Engineer: A histidine sits in a loop of our target, pseudoazurin from Bombella, amid a patch of aromatic and other nonpolar side chains. A 78-residue minibinder faces that patch.

The target sequence is: MEDSMFKFAGGALALFMATALSATAATVDVKMLTHGSDGAYAFEPGVVRIHSGDSVRFIPTDRGHNVQSIPGMIPAGAQSFSVPFSQERTIKFTTPGVYGYKCLPHYSFGMVGLVVVDNANNEAQARKAPMYGKAKDRFEQLFQQVDNASK

The starting binder is: DEETEEEREEREEEILQFAKDDFQMAVRIARKKNLSVEQALKMIVKLYNFYIQQFESEESKKELLKLAKEYFEEFLNQ

A model of the two together, with the target as the first chain:
């Protein structure tokens, strides 16, 4: 009779209680300024870093500015975005990557900015967008900030 | 609330002041960078094309054109 050869290994059932940590979506402010910290038209901060599902609130601290995303400087498949002239608007970001934007009338004066959502994997493509005037110099400075944070 | 005519006039006068400040800045940049006449005109025309879309009244549009011409002539007379 072989029934006694069978032994049950009575193991303690380790109940692993995994607690889920949830992060709430954040909103980061960007000011639109006629006289930024260097005396020029500016978005401040010039680079903001957020996670997918976070938002940026564009605040007309000084009136007379807008926001437009720059074609060719946003991740593939991402939606373009805008803020009307002299208005406040909160924009939610979902697709990861770097997003370049401008104040349309003040682009050549250097009024540009970057939003980084989780990563900057499209940065090389974004840097290929045509740039001119003070915006060219300003974007180089902003992309250096992105590169430095990656280190 | 619907915008009154007085509110529209005040808004358009503020926008004219923004345009004037921007034309002045464009001339300053064009002089500092020693830009060609064509390059300076392109800057002023881009500003004009943006601001013309912000106006409802023909009086404001007429004033915008006058400002654009005055600042371009200021550049030419440096």

How do they meet?

Analyst: Every structure and binding outcome here is computed, with no measured affinity behind it. That histidine, target H106, hydrogen-bonds with binder D22, as does target Y41. Also on the binder's first helix, E14 forms a salt bridge with target R63, F18 lies against target R63, G64 and F85, and M25 and I29 meet target F109. From the second helix, L47, F50 and Y51 together cover target F85, L104 and P105, while K46 hydrogen-bonds to target Y132.

Engineer: Are F18L, M25D and S36T together likely to make the binder stickier?

Analyst: No, likely far less sticky, and no reliable bound arrangement emerges. F18L removes the ring lying against target R63, G64 and F85, and M25D puts a charge beside the nonpolar target F109. Binder S36, in a loop, has no lasting contact to lose. The first two are the natural suspects, but their effects aren't separated.

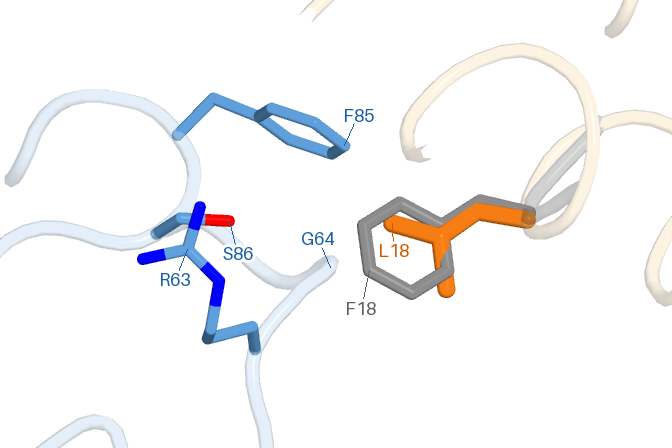
F18L is overlaid on the baseline pose near target R63, G64 and F85, with the old side chain gray, the new one orange and target residues blue. Here and below, any dashes link polar atoms that lie close in one sampled model; the text counts only contacts that most of the models share.

Engineer: What is your verdict on D21Y: a help, a hindrance or neither?

Analyst: Neither, really, as predicted. Binder D21 only grazes target Y41, whereas tyrosine rests against both Y41 and T34 of the target. The added contact brings no evident gain, so the baseline stays.

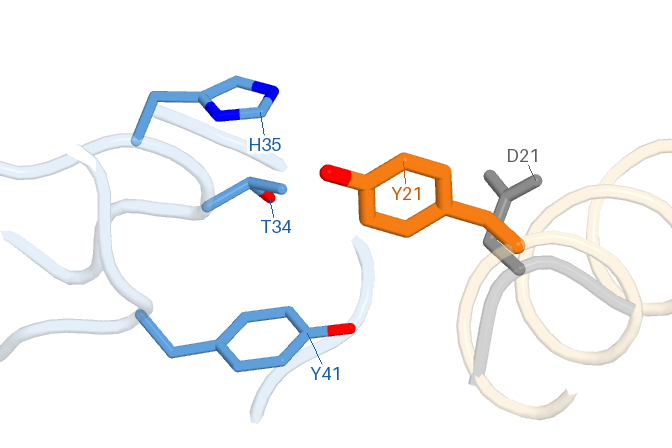
D21Y is shown with target T34, H35 and Y41.

Engineer: Is K32E with K46G a gain-of-affinity pair?

Analyst: Yes, predicted affinity improves. Binder position 32 has no steady contact before or after, and glycine at 46 gives up the hydrogen bond to target Y132, so the contacts don't explain the gain. Both mutations enter the baseline.

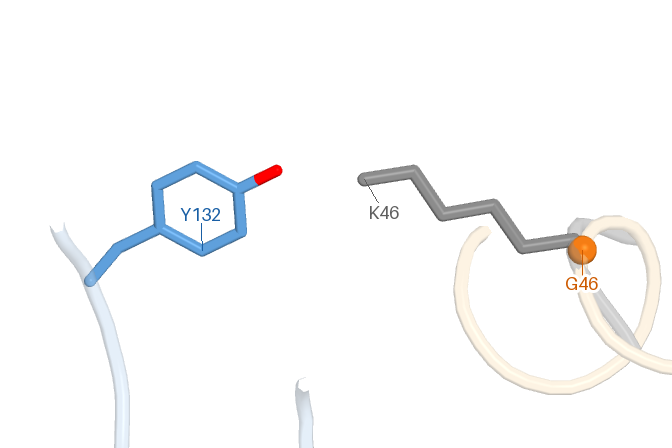
K46G is shown with target Y132.

Engineer: Do I15Y, F18H and I29D cost us anything in binding?

Analyst: Yes, a great deal of predicted binding is lost, along with any convincing placement. In the baseline, binder I15 and F18 both touch target F85, and binder I29 touches target F109 and K134. The mutant puts a bulkier residue at 15, a more polar ring at 18 and a charge at 29, probably disrupting nonpolar packing around both target phenylalanines.

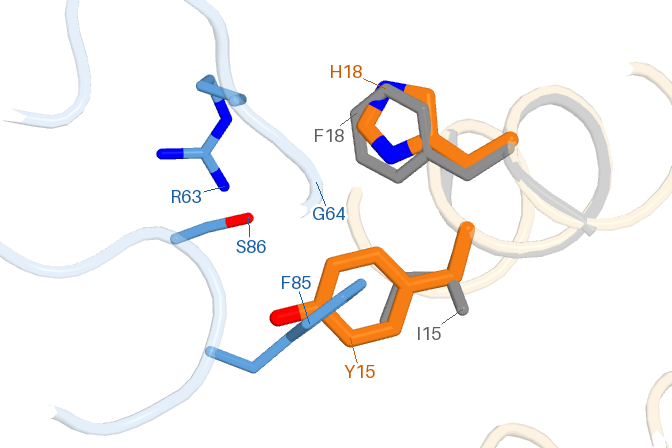
F18H and I15Y are overlaid on the baseline pose near target R63, G64 and F85.

Engineer: Is F50R alone likely to make the binder stickier?

Analyst: No, likely much less sticky. Binder F50 nestles against target F85, L104 and P105, and with arginine there the model finds no dependable complex. A charged group is presumably costly to bury among side chains that cannot replace its surrounding water.

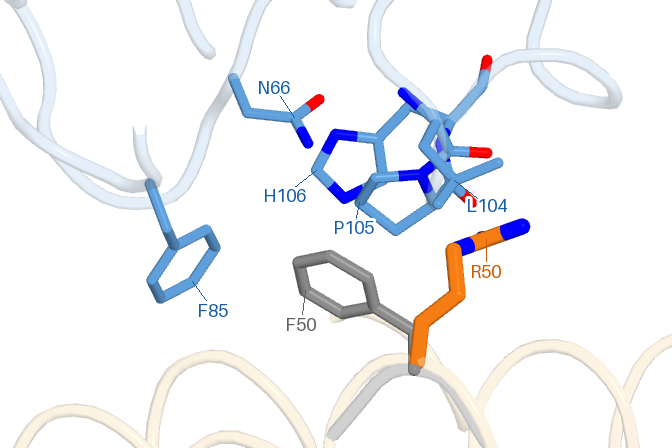
F50R is overlaid on the baseline pose near target F85, L104 and P105.

Engineer: Would you call F18L with M25A a help, a hindrance or neither?

Analyst: A large hindrance to modelled binding. Leucine at 18 still touches target F85 but loses target R63 and G64. Alanine at 25 loses target F109 and merely brushes target Y41, and binder D22 also loses its contact with F109. Both replacements are nonpolar, which suggests that size and shape matter too, at one position or both.

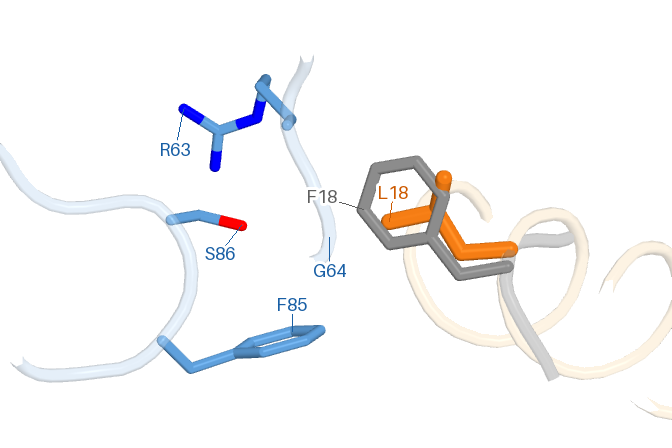
F18L is shown with target R63, G64, F85 and S86.

Engineer: Is V45A a gain-of-affinity mutation?

Analyst: Yes, computed affinity improves. Neither valine nor alanine at this second-helix position keeps in touch with the target, but a salt bridge appears elsewhere, between binder K33 and target D137. The smaller side chain may let the helices settle differently, though that is an inference. V45A joins the baseline.

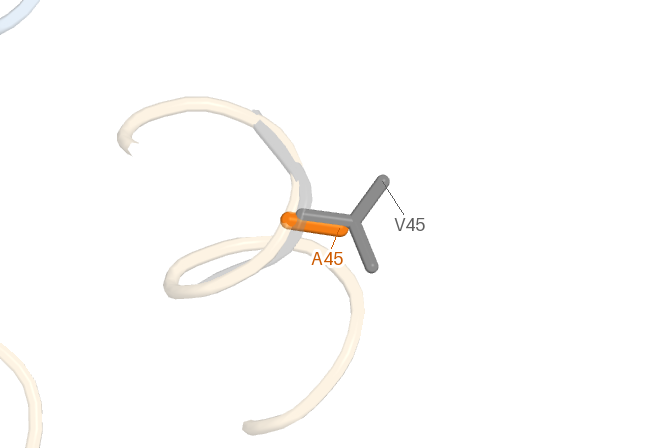
V45A is shown with no target residue close enough to draw.

Engineer: Do D21Y, I29L and M43L cost us any binding?

Analyst: No, the mutant is predicted to gain binding. Tyrosine at 21 spreads across target T34, H35 and Y41, where aspartate only skims Y41. Leucine at 29 keeps target F109 and K134 and adds target S108, while leucine at 43 retains little of methionine's contact with S108. Binder D22 and A26 ease off target F109, and the bridge from binder K33 to target D137 disappears. Broader packing may outweigh those losses, but no one mutation earns the credit. All three carry forward.

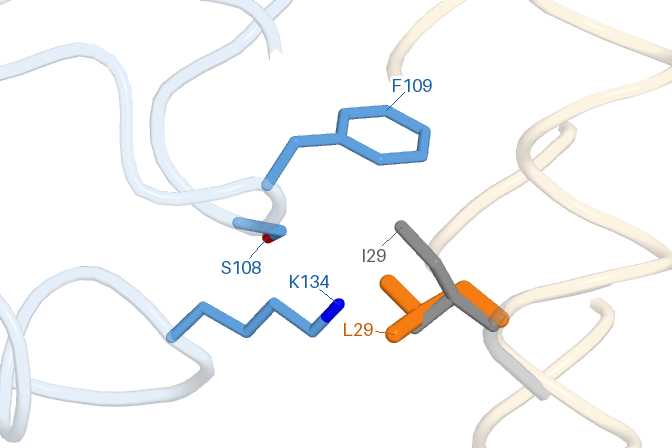
I29L is shown with target S108, F109 and K134.

Engineer: Is Y21Q likely to make this baseline stickier?

Analyst: No, likely less sticky. Glutamine holds none of the tyrosine's contacts with target T34, H35 and Y41, and binder M25 loses touch with Y41 too. The ring seems useful in this baseline, although its neutral showing in the starting design suggests that its value depends on the surrounding residues.

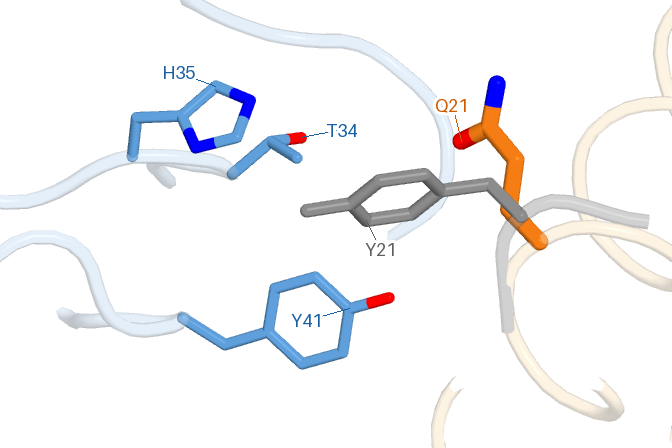
Y21Q is shown with target T34, H35 and Y41.

Engineer: How do you judge D22K: help, hindrance or neither?

Analyst: A severe hindrance, by prediction, leaving no trustworthy binding mode. Binder D22 sits against target H106 and hydrogen-bonds to it and to target Y41. Lysine is longer, oppositely charged and unable to accept those bonds, so it probably cannot fill that role.

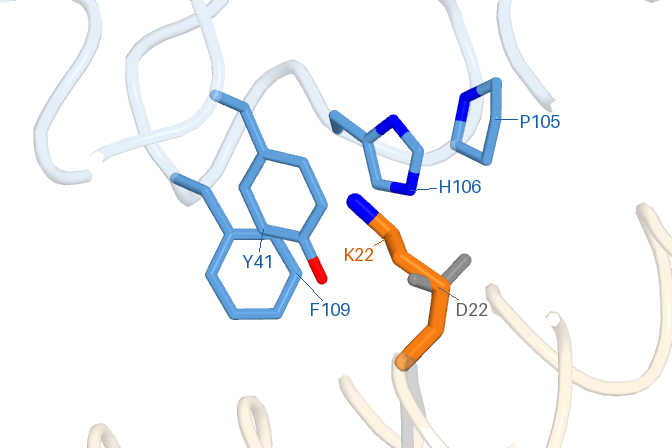
D22K is overlaid on the baseline pose near target Y41, H106 and F109.

Engineer: Does L47Q with F50R bring a gain in affinity?

Analyst: No, it sharply reduces expected affinity, and the binder's placement becomes uncertain. Binder L47 and F50 both cover target P105, and both replacements bring polar groups to that nonpolar ring. F50R is already very damaging alone, so this says little about L47Q.

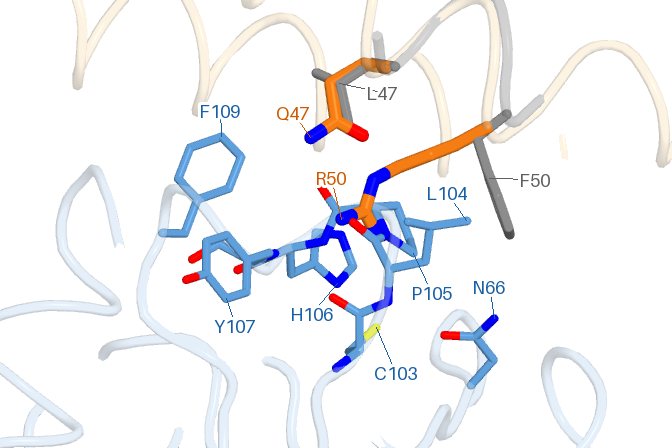
F50R and L47Q are overlaid on the baseline pose near target L104, P105 and H106.

Engineer: Is there any cost in binding from D22N, K33M and L43M?

Analyst: Yes, a heavy predicted loss, with no well-defined complex. Asparagine keeps roughly the shape of binder D22 but removes the charge beside target Y41 and H106. K33M alters a contact with target K134, and L43M restores the original residue near target S108. Given D22K, I suspect the missing carboxylate, but this mutant doesn't isolate it.

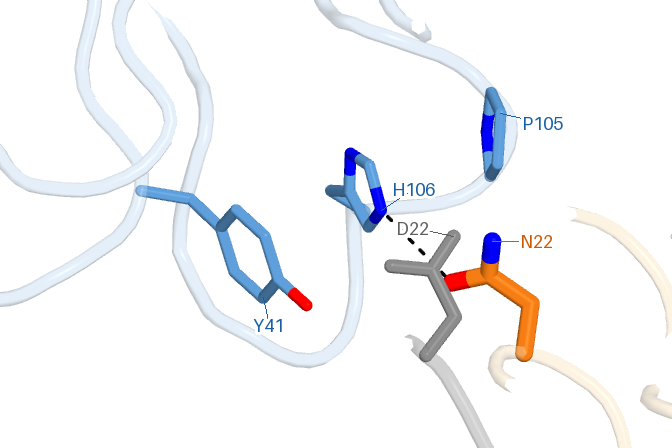
D22N is shown with target Y41, P105 and H106.

Engineer: Are E32Y, L43V and F50L likely to make the binder stickier?

Analyst: No, likely far less sticky, with the docking unresolved. In the current baseline, binder E32 forms a salt bridge with target K134, which tyrosine cannot keep. Binder L43 has only a glancing contact with target S108 to lose. Leucine at 50 is nonpolar but may cover target F85, L104 and P105 less well than a flat ring does.

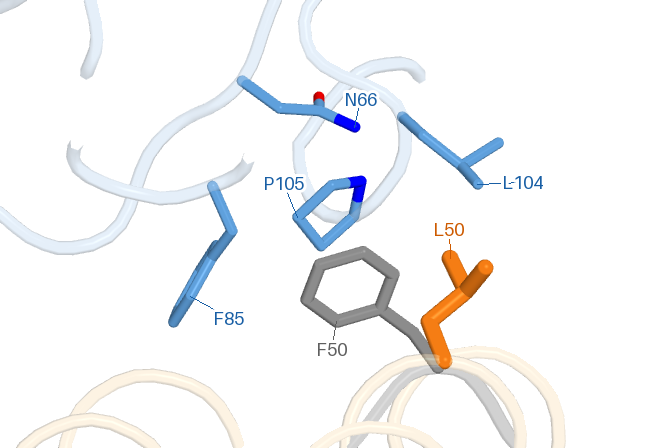
F50L is overlaid on the baseline pose near target F85, L104 and P105.

Engineer: What is your verdict on F18M, Y21F and A26P together?

Analyst: A major hindrance to predicted binding, with no credible fit. F18M trades the ring beside target F85 for a flexible chain, and Y21F removes the hydroxyl from the ring lying on target T34, H35 and Y41. Binder A26 hardly reaches target F109, but proline lacks the backbone hydrogen a helix needs and could distort the first helix. Any of these may contribute.

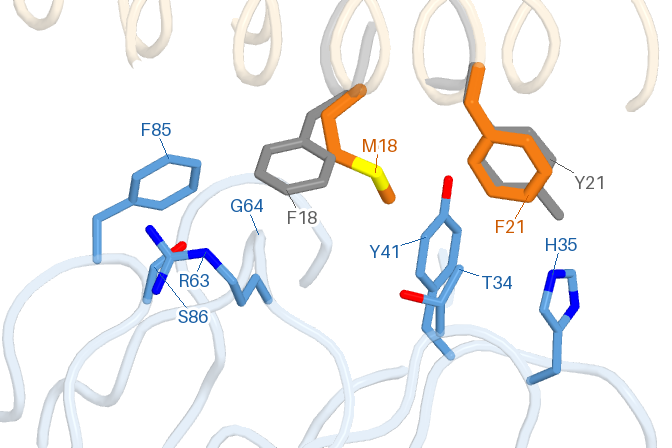
F18M and Y21F are overlaid on the baseline pose near target T34, H35, Y41, R63 and F85.

Engineer: Are Y21H, E32Q and F50M a gain-of-affinity combination?

Analyst: No, computed affinity drops steeply, and the bound position is unclear. Histidine offers target T34, H35 and Y41 a smaller ring, glutamine removes the charge paired with target K134, and methionine takes the aromatic face from target F85, L104 and P105. Three modest changes may add up, or one may dominate.

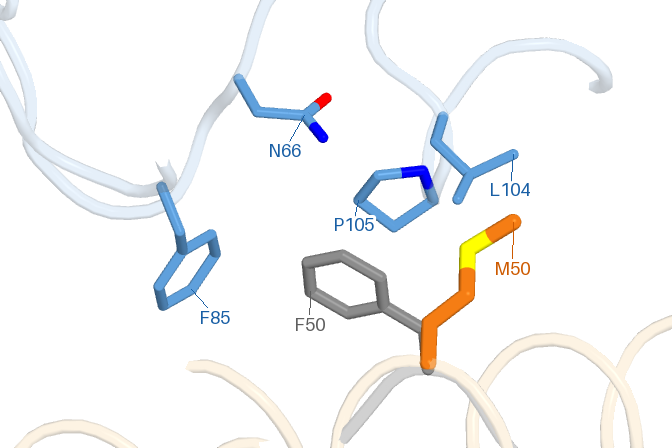
F50M is overlaid on the baseline pose near target F85, L104 and P105.

Engineer: Do Y21E, A26P and E32R cost us anything?

Analyst: Yes, modelled binding falls a long way, with no secure pose. Glutamate replaces the ring against target Y41, arginine puts a like charge near target K134, and proline again threatens the binder's first helix. Their shares of the loss are unknown.

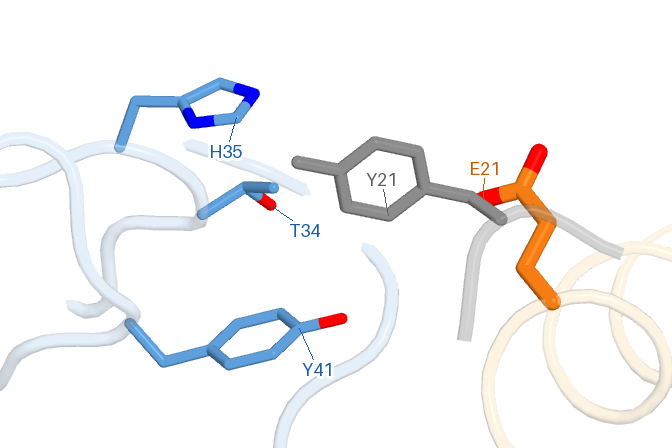
Y21E is shown with target T34, H35 and Y41.

Engineer: Which design comes out best overall?

Analyst: The one carrying D21Y, I29L, K32E, M43L, V45A and K46G. Its predicted binding is far better than the start's, and its interface is confidently modelled.

Its sequence is: DEETEEEREEREEEILQFAKYDFQMAVRLAREKNLSVEQALKLIAGLYNFYIQQFESEESKKELLKLAKEYFEEFLNQ

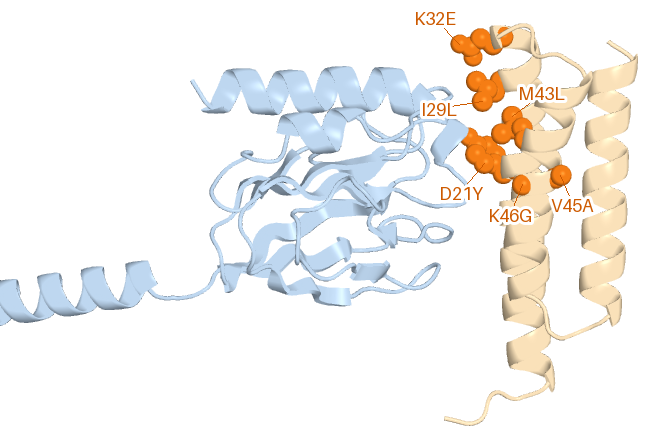
The whole final complex has the target pale blue and the binder pale orange, with side chains that differ from the start as orange spheres.

Engineer: So what does this target want from a binder?

Analyst: The predictions favor nonpolar packing around a polar anchor, binder D22, whose short acidic side chain bonds to target Y41 and H106. They favor phenylalanine at binder 18 and 50, both on target F85, supported by binder I15 and Y51, with binder L47 on target P105. Sizeable nonpolar residues at binder 25 and 29 cover target F109, and in this setting tyrosine at 21 suits target T34, H35 and Y41. Binder glutamates at 14 and 32 pair with target R63 and K134. Small residues at binder 45 and 46 accompany gains without steady contact.

They disfavor lysine at 22, arginine at 50 and glutamine at 21, each judged alone. Combined mutations also warn, less specifically, against replacing either phenylalanine ring, shrinking or charging the nonpolar contacts, and putting proline in the first helix.